# Shaping an antibody against a Fis family transcriptional regulator

Our target was a Fis family transcriptional regulator from Alteromonadales: MTKTQKQRDKQIRAALTKACESIKDSVAGFSYLTHTVDLNNEANTLKVNCYFEDTIVLNNADSEIEHLKSIILSQLASIKLPIKPSHIVFFAN

Our starting binder was an antibody Fv: VH: QVQLVQSGAEVKKPGASVKVSCKASGYTSTFYFMNWVRQAPGQGLEWMGEIHFEFNLRYYDEKFQGRVTMTRDTSISTAYMELSRLRSDDTAVYYCARRDLGSPRSREYWGQGTTVTVSS VL: DIQMTQSPSFLSASVGDRVTITCRASQSVSNKLAWYQQKPEKAPKRLIYKASNLDSGVPSRFSGSGSGTEFTLTISSLQPEDFATYYCQQKEGGTGTFGQGTKLEIK

Co-folded model of the target and the binder:
């Protein structure tokens, strides 16, 4: 990675860490998130994987899932990385 | 109880812009999307886009991309929709519709509608 | 873009009839579909969300079914206050596309 890419990678991890902390405070049953990205094509390739502890909560909580998405999208927008909501995906462990 | 009150009717000429306001009252969260939906006379409902009131995230339907701007002012609980380069086929009733987030109930509130007439 | 097609566009029926309205999506929208009722010069009212959940205060004669690309709204015994225009709306992927509407008229 270039110096610029290392700095950007750090920004992305920091934004997602802050999102994760906020989600843990407000969304019951949330466990953790992971991401993948190509730093040469960030907006088109950034994928955020969100993991819940409970399949039942995941399947029935549309407004809570949309709230969780908005937290992630807001943090990424603050570092000038707007992504489509479809890049945020949900799983149950 | 949440109520949405929209600004009054507008008459515009082709090529002008219009800005419709939608003020929320009652005890309210800021974690919601404000949607904008229009309806031309005798026609169906047309979704224009939405804005997240807390986070300022905006999503526009492709048909309006480049002509519509959605904004909000959190200090007065008001959302705005501005449509530019108006044409006669933009004549419609414009609705705001609020969808709350983070609640176990999916709640939705509609404004009374704002008539915009575009004529020469 | 997701296209939503309703059928029929017009429906004439009598009080007491069972009516169905169909909505077809151009691609899967999972269960992210709502049904609305609109009376003349009024804002729309949501009847059903997530394909099959009745909104608060909606009479039990209304029901919704379907998933993926095909959805139905059913009124089991039509009442005088049910003559209105009905719309489906998909809300998948940060969009909100409406069907073209179905006008339900008294026979």
């Amino acid at each position: 990675m270039t110096k610029t890419q290392k700095q950007r990678d750090k920004q992305i991890r920091a934004a997602l860490t802050k999102a994760c902390e906020s989600i843990k405070d407000s969304v019951a049953g949330f466990s953790y998130l992971t991401h993948t990205v190509d730093l040469n094509n960030e907006a088109n390739t950034l994928k955020v994987n969100c993991y819940f502890e409970d399949t039942i909560v995941l399947n029935n909580a549309d407004s809570e899932i949309e709230h969780l998405k908005s937290i992630i999208l807001s943090q990424l927008a603050s570092i000038k990385l707007p992504i489509k909501p479809s890049h945020i995906v949900f799983f149950a462990n | 109880q949440v109520q949405l009150v929209q600004s009054g009717a507008e008459v515009k000429k082709p090529g002008a812009s219009v800005k419709v306001s939608c003020k929320a009252s009652g005890y309210t969260s800021t974690f919601y999307f404000m949607n904008w939906v229009r309806q031309a006379p005798g026609q169906g409902l047309e979704w224009m886009g939405e804005i997240h009131f807390e986070f300022n995230l905006r999503y526009y339907d492709e048909k309006f991309q480049g002509r519509v701007t959605m904004t909000r002012d959190t200090s007065i609980s008001t959302a705005y929709m501005e449509l530019s380069r108006l044409r006669s086929d933009d004549t419609a009733v414009y609705y705001c519709a609020r969808r709350d987030l983070g609640s176990p109930r999916s709640r939705e509130y509609w404004g009374q509608g704002t008539t915009v007439t575009v004529s020469s | 873009d997701i296209q939503m097609t309703q059928s029929p566009s017009f429906l004439s029926a009598s009080v007491g009839d069972r009516v169905t309205i169909t909505c077809r999506a151009s691609q899967s929208v999972s269960n992210k579909l709502a049904w609305y009722q609109q009376k003349p010069e009024k804002a729309p009212k949501r009847l059903i969300y997530k394909a099959s959940n009745l909104d608060s205060g909606v009479p039990s004669r209304f029901s919704g079914s379907g998933s993926g690309t095909e959805f139905t709204l059913t009124i089991s015994s039509l009442q005088p206050e049910d003559f209105a225009t009905y719309y489906c709306q998909q809300k998948e992927g940060g969009t909100g596309t409406f069907g073209q509407g179905t006008k339900l008229e008294i026979k």

The prefixes H: and L: mark the binder's heavy and light chains, each numbered sequentially, and residues without a prefix belong to the target. Every structure and binding outcome here was predicted by a model rather than measured.

Let's begin with the site, a helical surface running from Asp62 to Ala77 and taking in Pro85. At its acidic end, L:Lys50 formed a salt bridge with Asp62 and H:Arg99 another with Glu66, while CDR-H3 hydrogen-bonded to Ser63. Further along, CDR-H2 covered Ser70, Leu73, Ser74 and Pro85.

## 1. H:Tyr59 to Asn

With H:Tyr59 changed to Asn, the starting design remained the better predicted binder. This CDR-H2 tyrosine had rested against Pro85, and aromatic rings make good partners for proline. The small, polar asparagine probably could not supply that surface, although the model found no reliable placement for the variant.

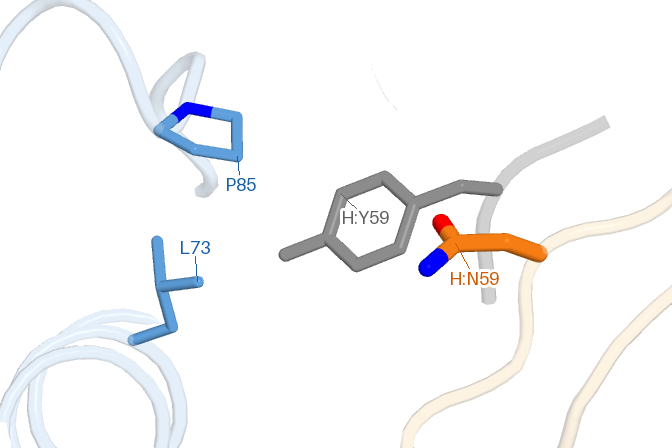
H:Tyr59 to Asn near Leu73 and Pro85, with the old side chain in gray, the new one in orange and target residues in blue. The close-ups each come from a single predicted structure, whose polar contacts are dashed; the discussion ignores those that don't recur across predictions.

## 2. H:Asp100 to Leu

When H:Asp100 went to Leu, predicted affinity decreased. The aspartate, in CDR-H3, had only grazed Ser63, and the new complex was too uncertain to interpret. Direct contacts did not explain the loss; perhaps the aspartate helped to shape its loop.

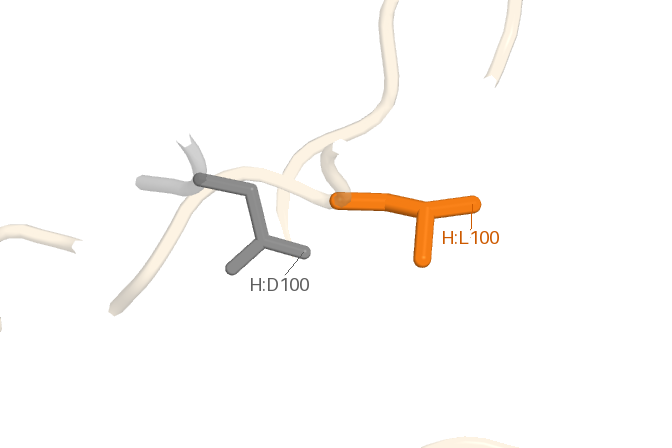
H:Asp100 to Leu, laid onto the earlier pose, with no target residue close enough to draw.

## 3. H:Phe33 to Tyr and H:Phe55 to Met

Introduced together, H:Phe33 to Tyr and H:Phe55 to Met compromised the computed affinity. H:Phe33 in CDR-H1 had brushed Glu66, whereas H:Phe55 in CDR-H2 had lain across Ser70 and Ser74. Small serines let a flat ring approach a helix closely, and flexible methionine may have fitted less well. With two edits and no dependable structure, however, neither could take the blame alone.

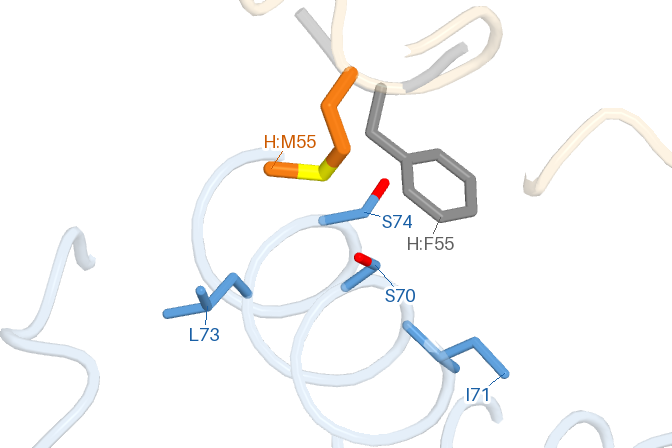
H:Phe55 to Met beside target Ser70, Ile71, Leu73 and Ser74.

## 4. H:Phe55 to Trp

Assessed by the model, the design carrying H:Phe55 to Trp underperformed the start. Its contacts could not be assigned with confidence, but an aromatic ring alone was apparently not enough. The larger indole may have been too bulky for the space over Ser70 and Ser74.

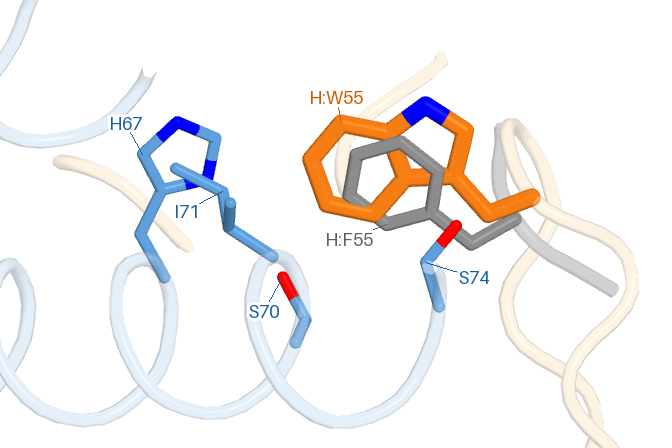
H:Phe55 to Trp beside target His67, Ser70, Ile71 and Ser74.

## 5. H:Phe31 to Lys and H:Ser103 to Thr

The model said that H:Phe31 to Lys with H:Ser103 to Thr strengthened the interface. The CDR-H1 lysine leaned on His67, as the phenylalanine had. In CDR-H3, the threonine gave up the serine's backbone hydrogen bond to Ser63 and merely skimmed Ser63 and Glu64. Meanwhile, H:Phe55 gained contact with His67.

A positive charge may have suited this acidic neighborhood, but neither edit was tested alone. Both were carried forward in the best design so far.

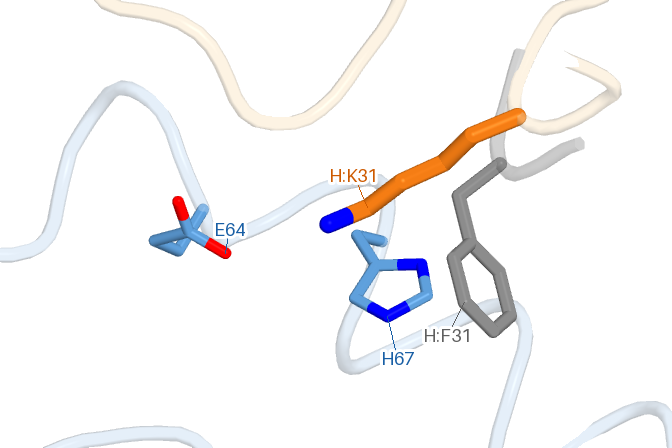
H:Phe31 to Lys near target Glu64 and His67.

## 6. H:Gly102 to Lys and L:Gly94 to Ala

Once H:Gly102 went to Lys and L:Gly94 to Ala, the best design so far was predicted to be the better binder by a wide margin. H:Gly102 had lightly met Ser63 and Glu64, and L:Gly94 in CDR-L3 had just reached Pro85. No trustworthy arrangement emerged for the variant. Glycine permits turns that other residues resist, so either edit might have strained its loop.

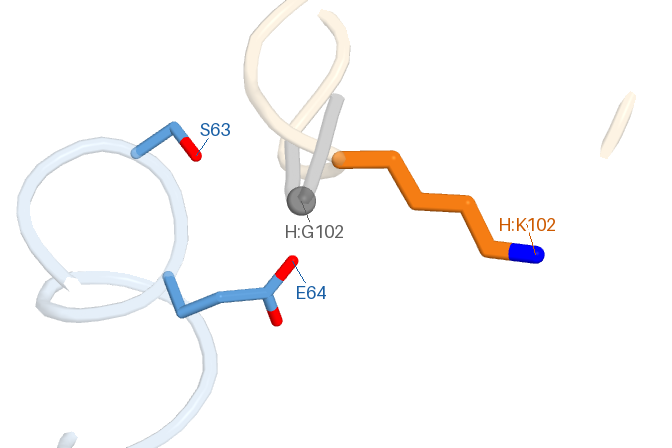
H:Gly102 to Lys, laid onto the earlier pose near target Ser63 and Glu64.

## 7. H:Phe55 to Tyr and L:Gly94 to Arg

After H:Phe55 to Tyr and L:Gly94 to Arg, expected affinity fell sharply. One edit added a hydroxyl to the ring that had covered His67, Ser70 and Ser74, and the other replaced the glycine near Pro85 with a long, charged residue. Either could have crowded the interface, but the model could not settle where this binder sat.

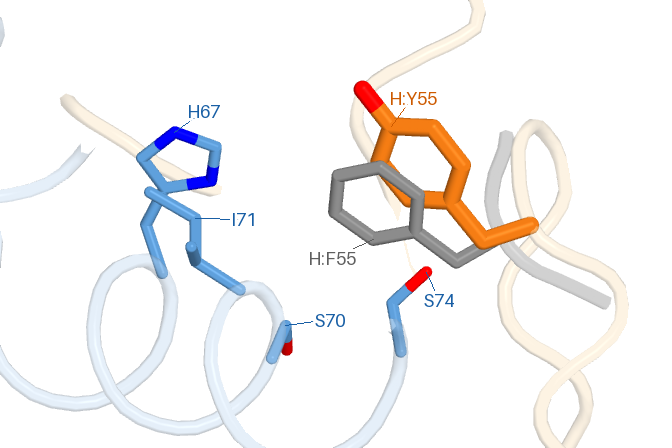
H:Phe55 to Tyr, laid onto the earlier pose beside target His67, Ser70, Ile71 and Ser74.

## 8. H:Phe55 to Met and L:Gly94 to Ala

Built into the binder, H:Phe55 to Met and L:Gly94 to Ala severely reduced predicted affinity. The ring against the helix and the glycine near Pro85 were both gone, and the new binding geometry was uncertain. Each edit had already appeared in a losing pair, so their effects remained entangled.

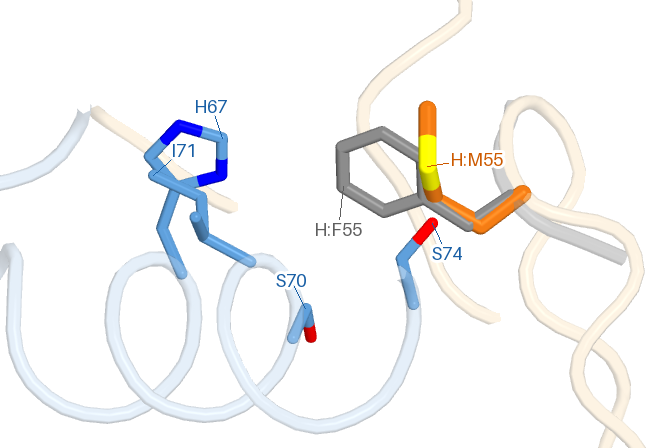
H:Phe55 to Met, laid onto the earlier pose beside target His67, Ser70, Ile71 and Ser74.

## 9. H:Arg99 to His

On assessment, H:Arg99 to His was predicted to fall far short of the best design so far. This single CDR-H3 edit removed the arginine paired with Glu66 and left no convincing complex. Histidine is shorter and mostly uncharged at neutral pH, so it probably could not maintain the salt bridge.

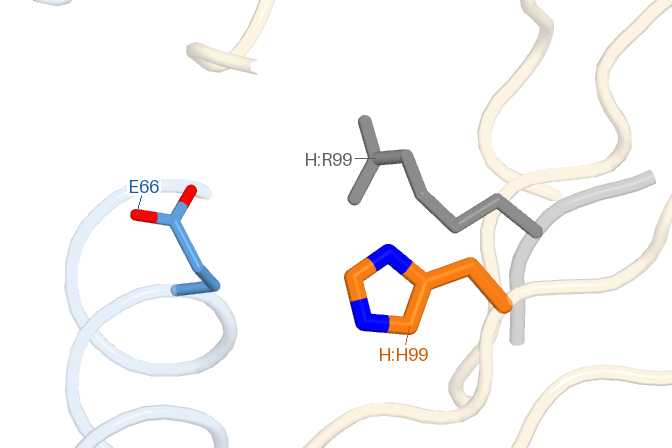
H:Arg99 to His opposite target Glu66.

## 10. H:Tyr59 to Trp and H:Gly102 to Lys

According to the model, H:Tyr59 to Trp with H:Gly102 to Lys weakened the interface. Yet the tryptophan kept the Pro85 contact and added Leu73. The lysine lay against Glu64 and His67 and formed a salt bridge with Glu64, which the glycine had hardly reached. These contacts did not explain the loss, and they remind us that a busier interface need not be a better one.

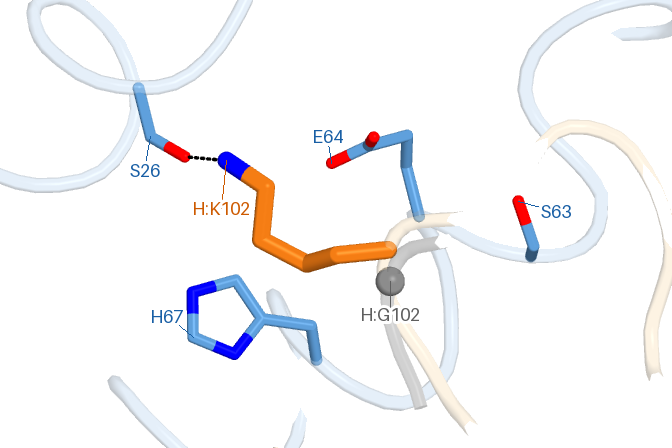
H:Gly102 to Lys among target Ser26, Ser63, Glu64 and His67.

## 11. H:Pro104 to Gly

With H:Pro104 changed to Gly, the best design so far was roughly matched in predicted binding. Both residues made only glancing contact with Ser63, suggesting that this part of CDR-H3 did not need proline's rigidity. The edit was not kept.

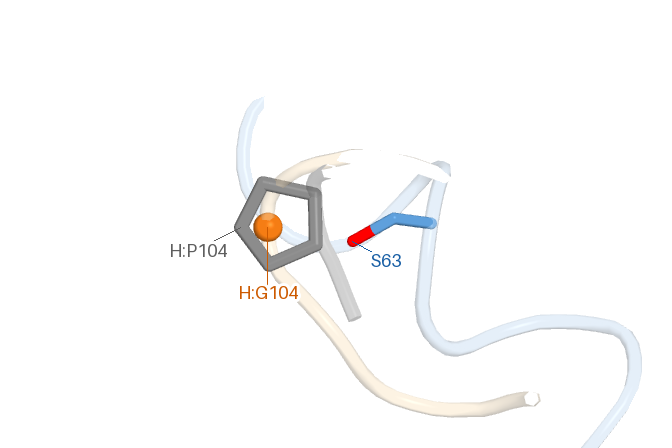
H:Pro104 to Gly near target Ser63.

## 12. H:Phe33 to Tyr

When H:Phe33 went to Tyr, computed affinity more or less stayed put. The phenylalanine had by now settled against Glu66, whereas the tyrosine only brushed Ser70 and Leu73. Hydrogen bonds appeared from H:His52 to Ser70 and from H:Thr103 to Ser63, but H:Phe55 lost His67, and L:Lys50 traded its Asp62 salt bridge for simple packing.

Gains and losses seemed to cancel, and phenylalanine stayed. This also hinted that methionine had been the trouble in design 3, although the background differed.

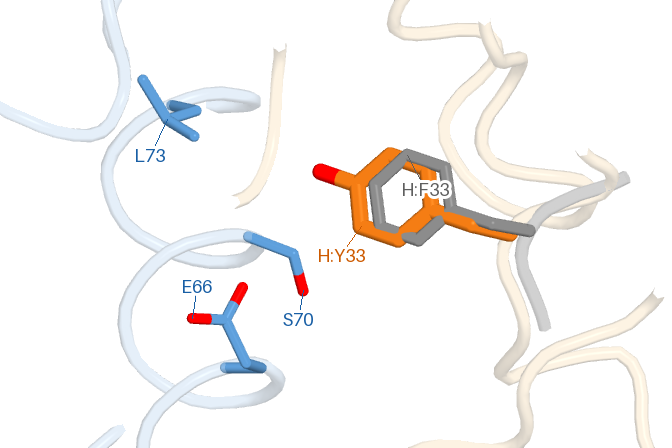
H:Phe33 to Tyr near target Glu66, Ser70 and Leu73.

## 13. H:Pro104 to Thr

Introduced alone, H:Pro104 to Thr essentially conserved the predicted affinity. Like proline and glycine, threonine scarcely met Ser63, as we might expect of a tolerant position at the rim. Proline was retained.

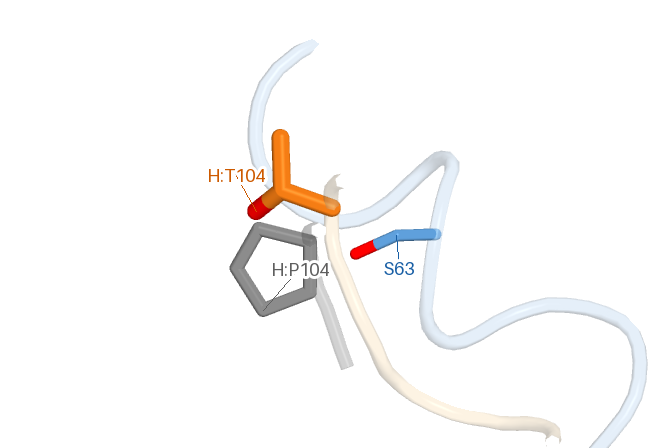
H:Pro104 to Thr near target Ser63.

## 14. L:Lys32 to Asn

Put through the model, L:Lys32 to Asn underperformed the best design so far. Neither CDR-L1 residue held a consistent target contact, although elsewhere H:Phe55 lost His67. The lysine may have offered longer-range attraction to the acidic patch around Asp62, but no direct contact established that.

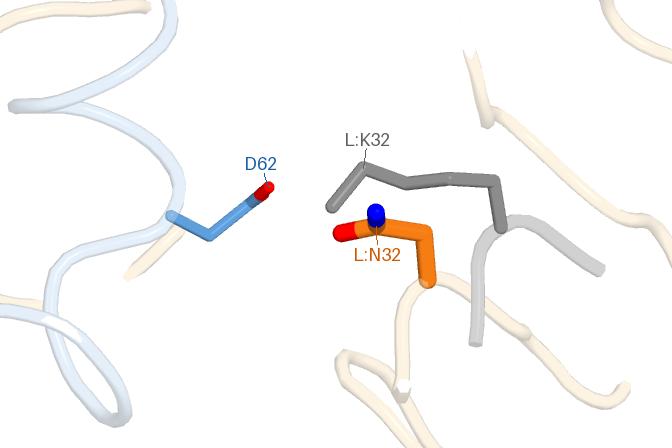
L:Lys32 to Asn with target Asp62.

## 15. L:Gly93 to Leu

The model indicated that L:Gly93 to Leu greatly strengthened the interface. The CDR-L3 glycine had only skirted Pro85 and Ser86. Leucine nestled against Glu66, Lys69, Leu73 and Pro85 and made a backbone hydrogen bond to Glu66, while H:Phe55 lost its His67 contact.

The branched side chain probably filled a space lined by leucine, proline and the carbon stems of the charged residues. This edit joined the two from design 5 in the best design so far.

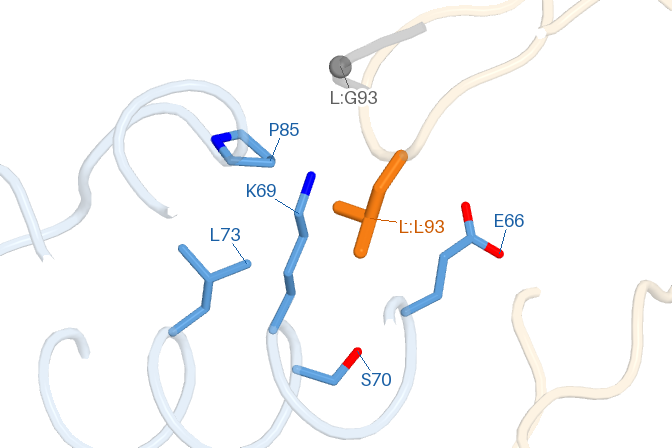
L:Gly93 to Leu among target Glu66, Lys69, Ser70, Leu73 and Pro85, with the old binder laid onto the new pose.

## 16. H:Phe53 to Leu and H:Arg99 to His

Once H:Phe53 went to Leu and H:Arg99 to His, the best design so far remained much the better predicted binder. Position H:53 had no lasting target contact before or after. The histidine lost the Glu66 salt bridge, H:Leu101 also came away from Glu66, and L:Leu93 lost Leu73. Given design 9, losing the arginine was the likelier cause.

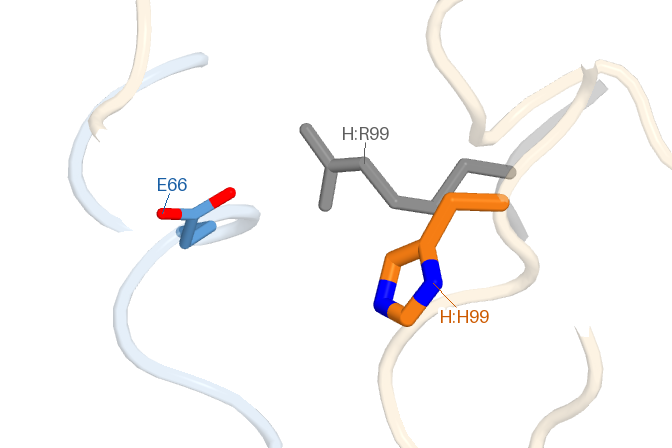
H:Arg99 to His opposite target Glu66.

## 17. H:Arg58 to Lys and H:Pro104 to Gly

After H:Arg58 to Lys and H:Pro104 to Gly, expected affinity stayed about level. Position H:58 kept its charge and still did not steadily engage the target, while H:104 still grazed Ser63. The backbone hydrogen bond from H:Gly102 to Ser63 and the contact between L:Leu93 and Leu73 disappeared at little apparent cost. Neither edit was kept.

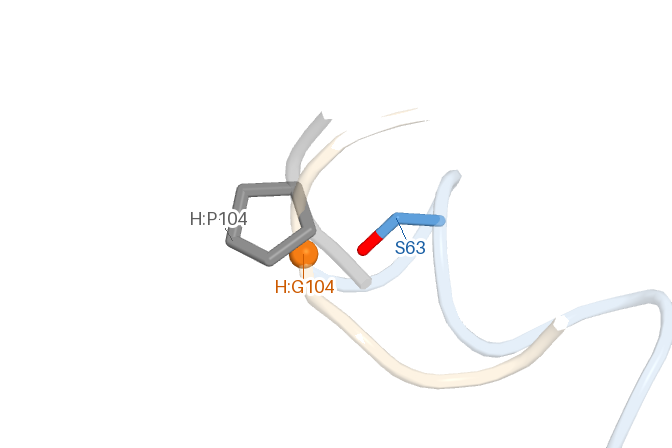
H:Pro104 to Gly near target Ser63.

## What this target wants from a binder

The best overall was design 15, which carried H:Phe31 to Lys, H:Ser103 to Thr and L:Gly93 to Leu: VH: QVQLVQSGAEVKKPGASVKVSCKASGYTSTKYFMNWVRQAPGQGLEWMGEIHFEFNLRYYDEKFQGRVTMTRDTSISTAYMELSRLRSDDTAVYYCARRDLGTPRSREYWGQGTTVTVSS VL: DIQMTQSPSFLSASVGDRVTITCRASQSVSNKLAWYQQKPEKAPKRLIYKASNLDSGVPSRFSGSGSGTEFTLTISSLQPEDFATYYCQQKELGTGTFGQGTKLEIK

It was predicted to bind far better than the start, with moderate confidence in the modelled interface.

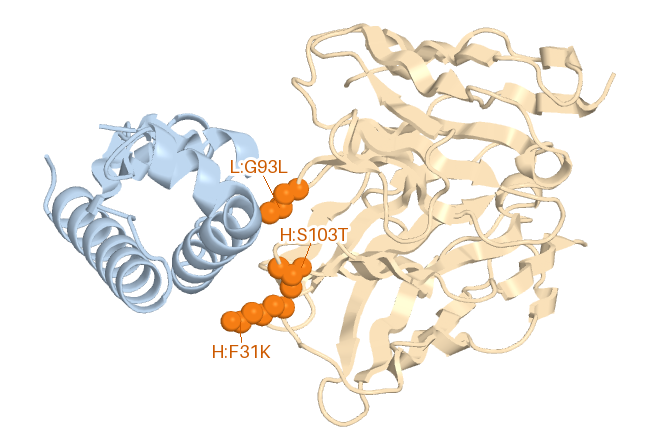
The whole final complex, with the target in pale blue, the binder in pale orange and side chains that differ from the start as orange spheres.

So what should we take away? The predictions most clearly favored a long, positive arginine at H:99 to pair with Glu66, and a hydrophobic leucine at L:93 to sit among Glu66, Lys69, Leu73 and Pro85. They also preferred phenylalanine at H:55, over Ser70, Ile71 and Ser74, and tyrosine at H:59, against Pro85. Around these, H:Lys31 met His67. Further support came from residues that were never varied, including H:Leu57 on Ser70 and Leu73, H:Leu101 on Glu66, and salt bridges from L:Lys50 to Asp62 and L:Glu92 to Lys69.

The predictions left room for change at H:104 and for tyrosine at H:33. They argued against histidine at H:99, tryptophan at H:55 and asparagine at H:59, and against removing the charges at H:Asp100 and L:Lys32, however peripheral those looked. Replacing H:Gly102 or L:Gly94 also called for caution, though those edits lost only in pairs and were never tried alone.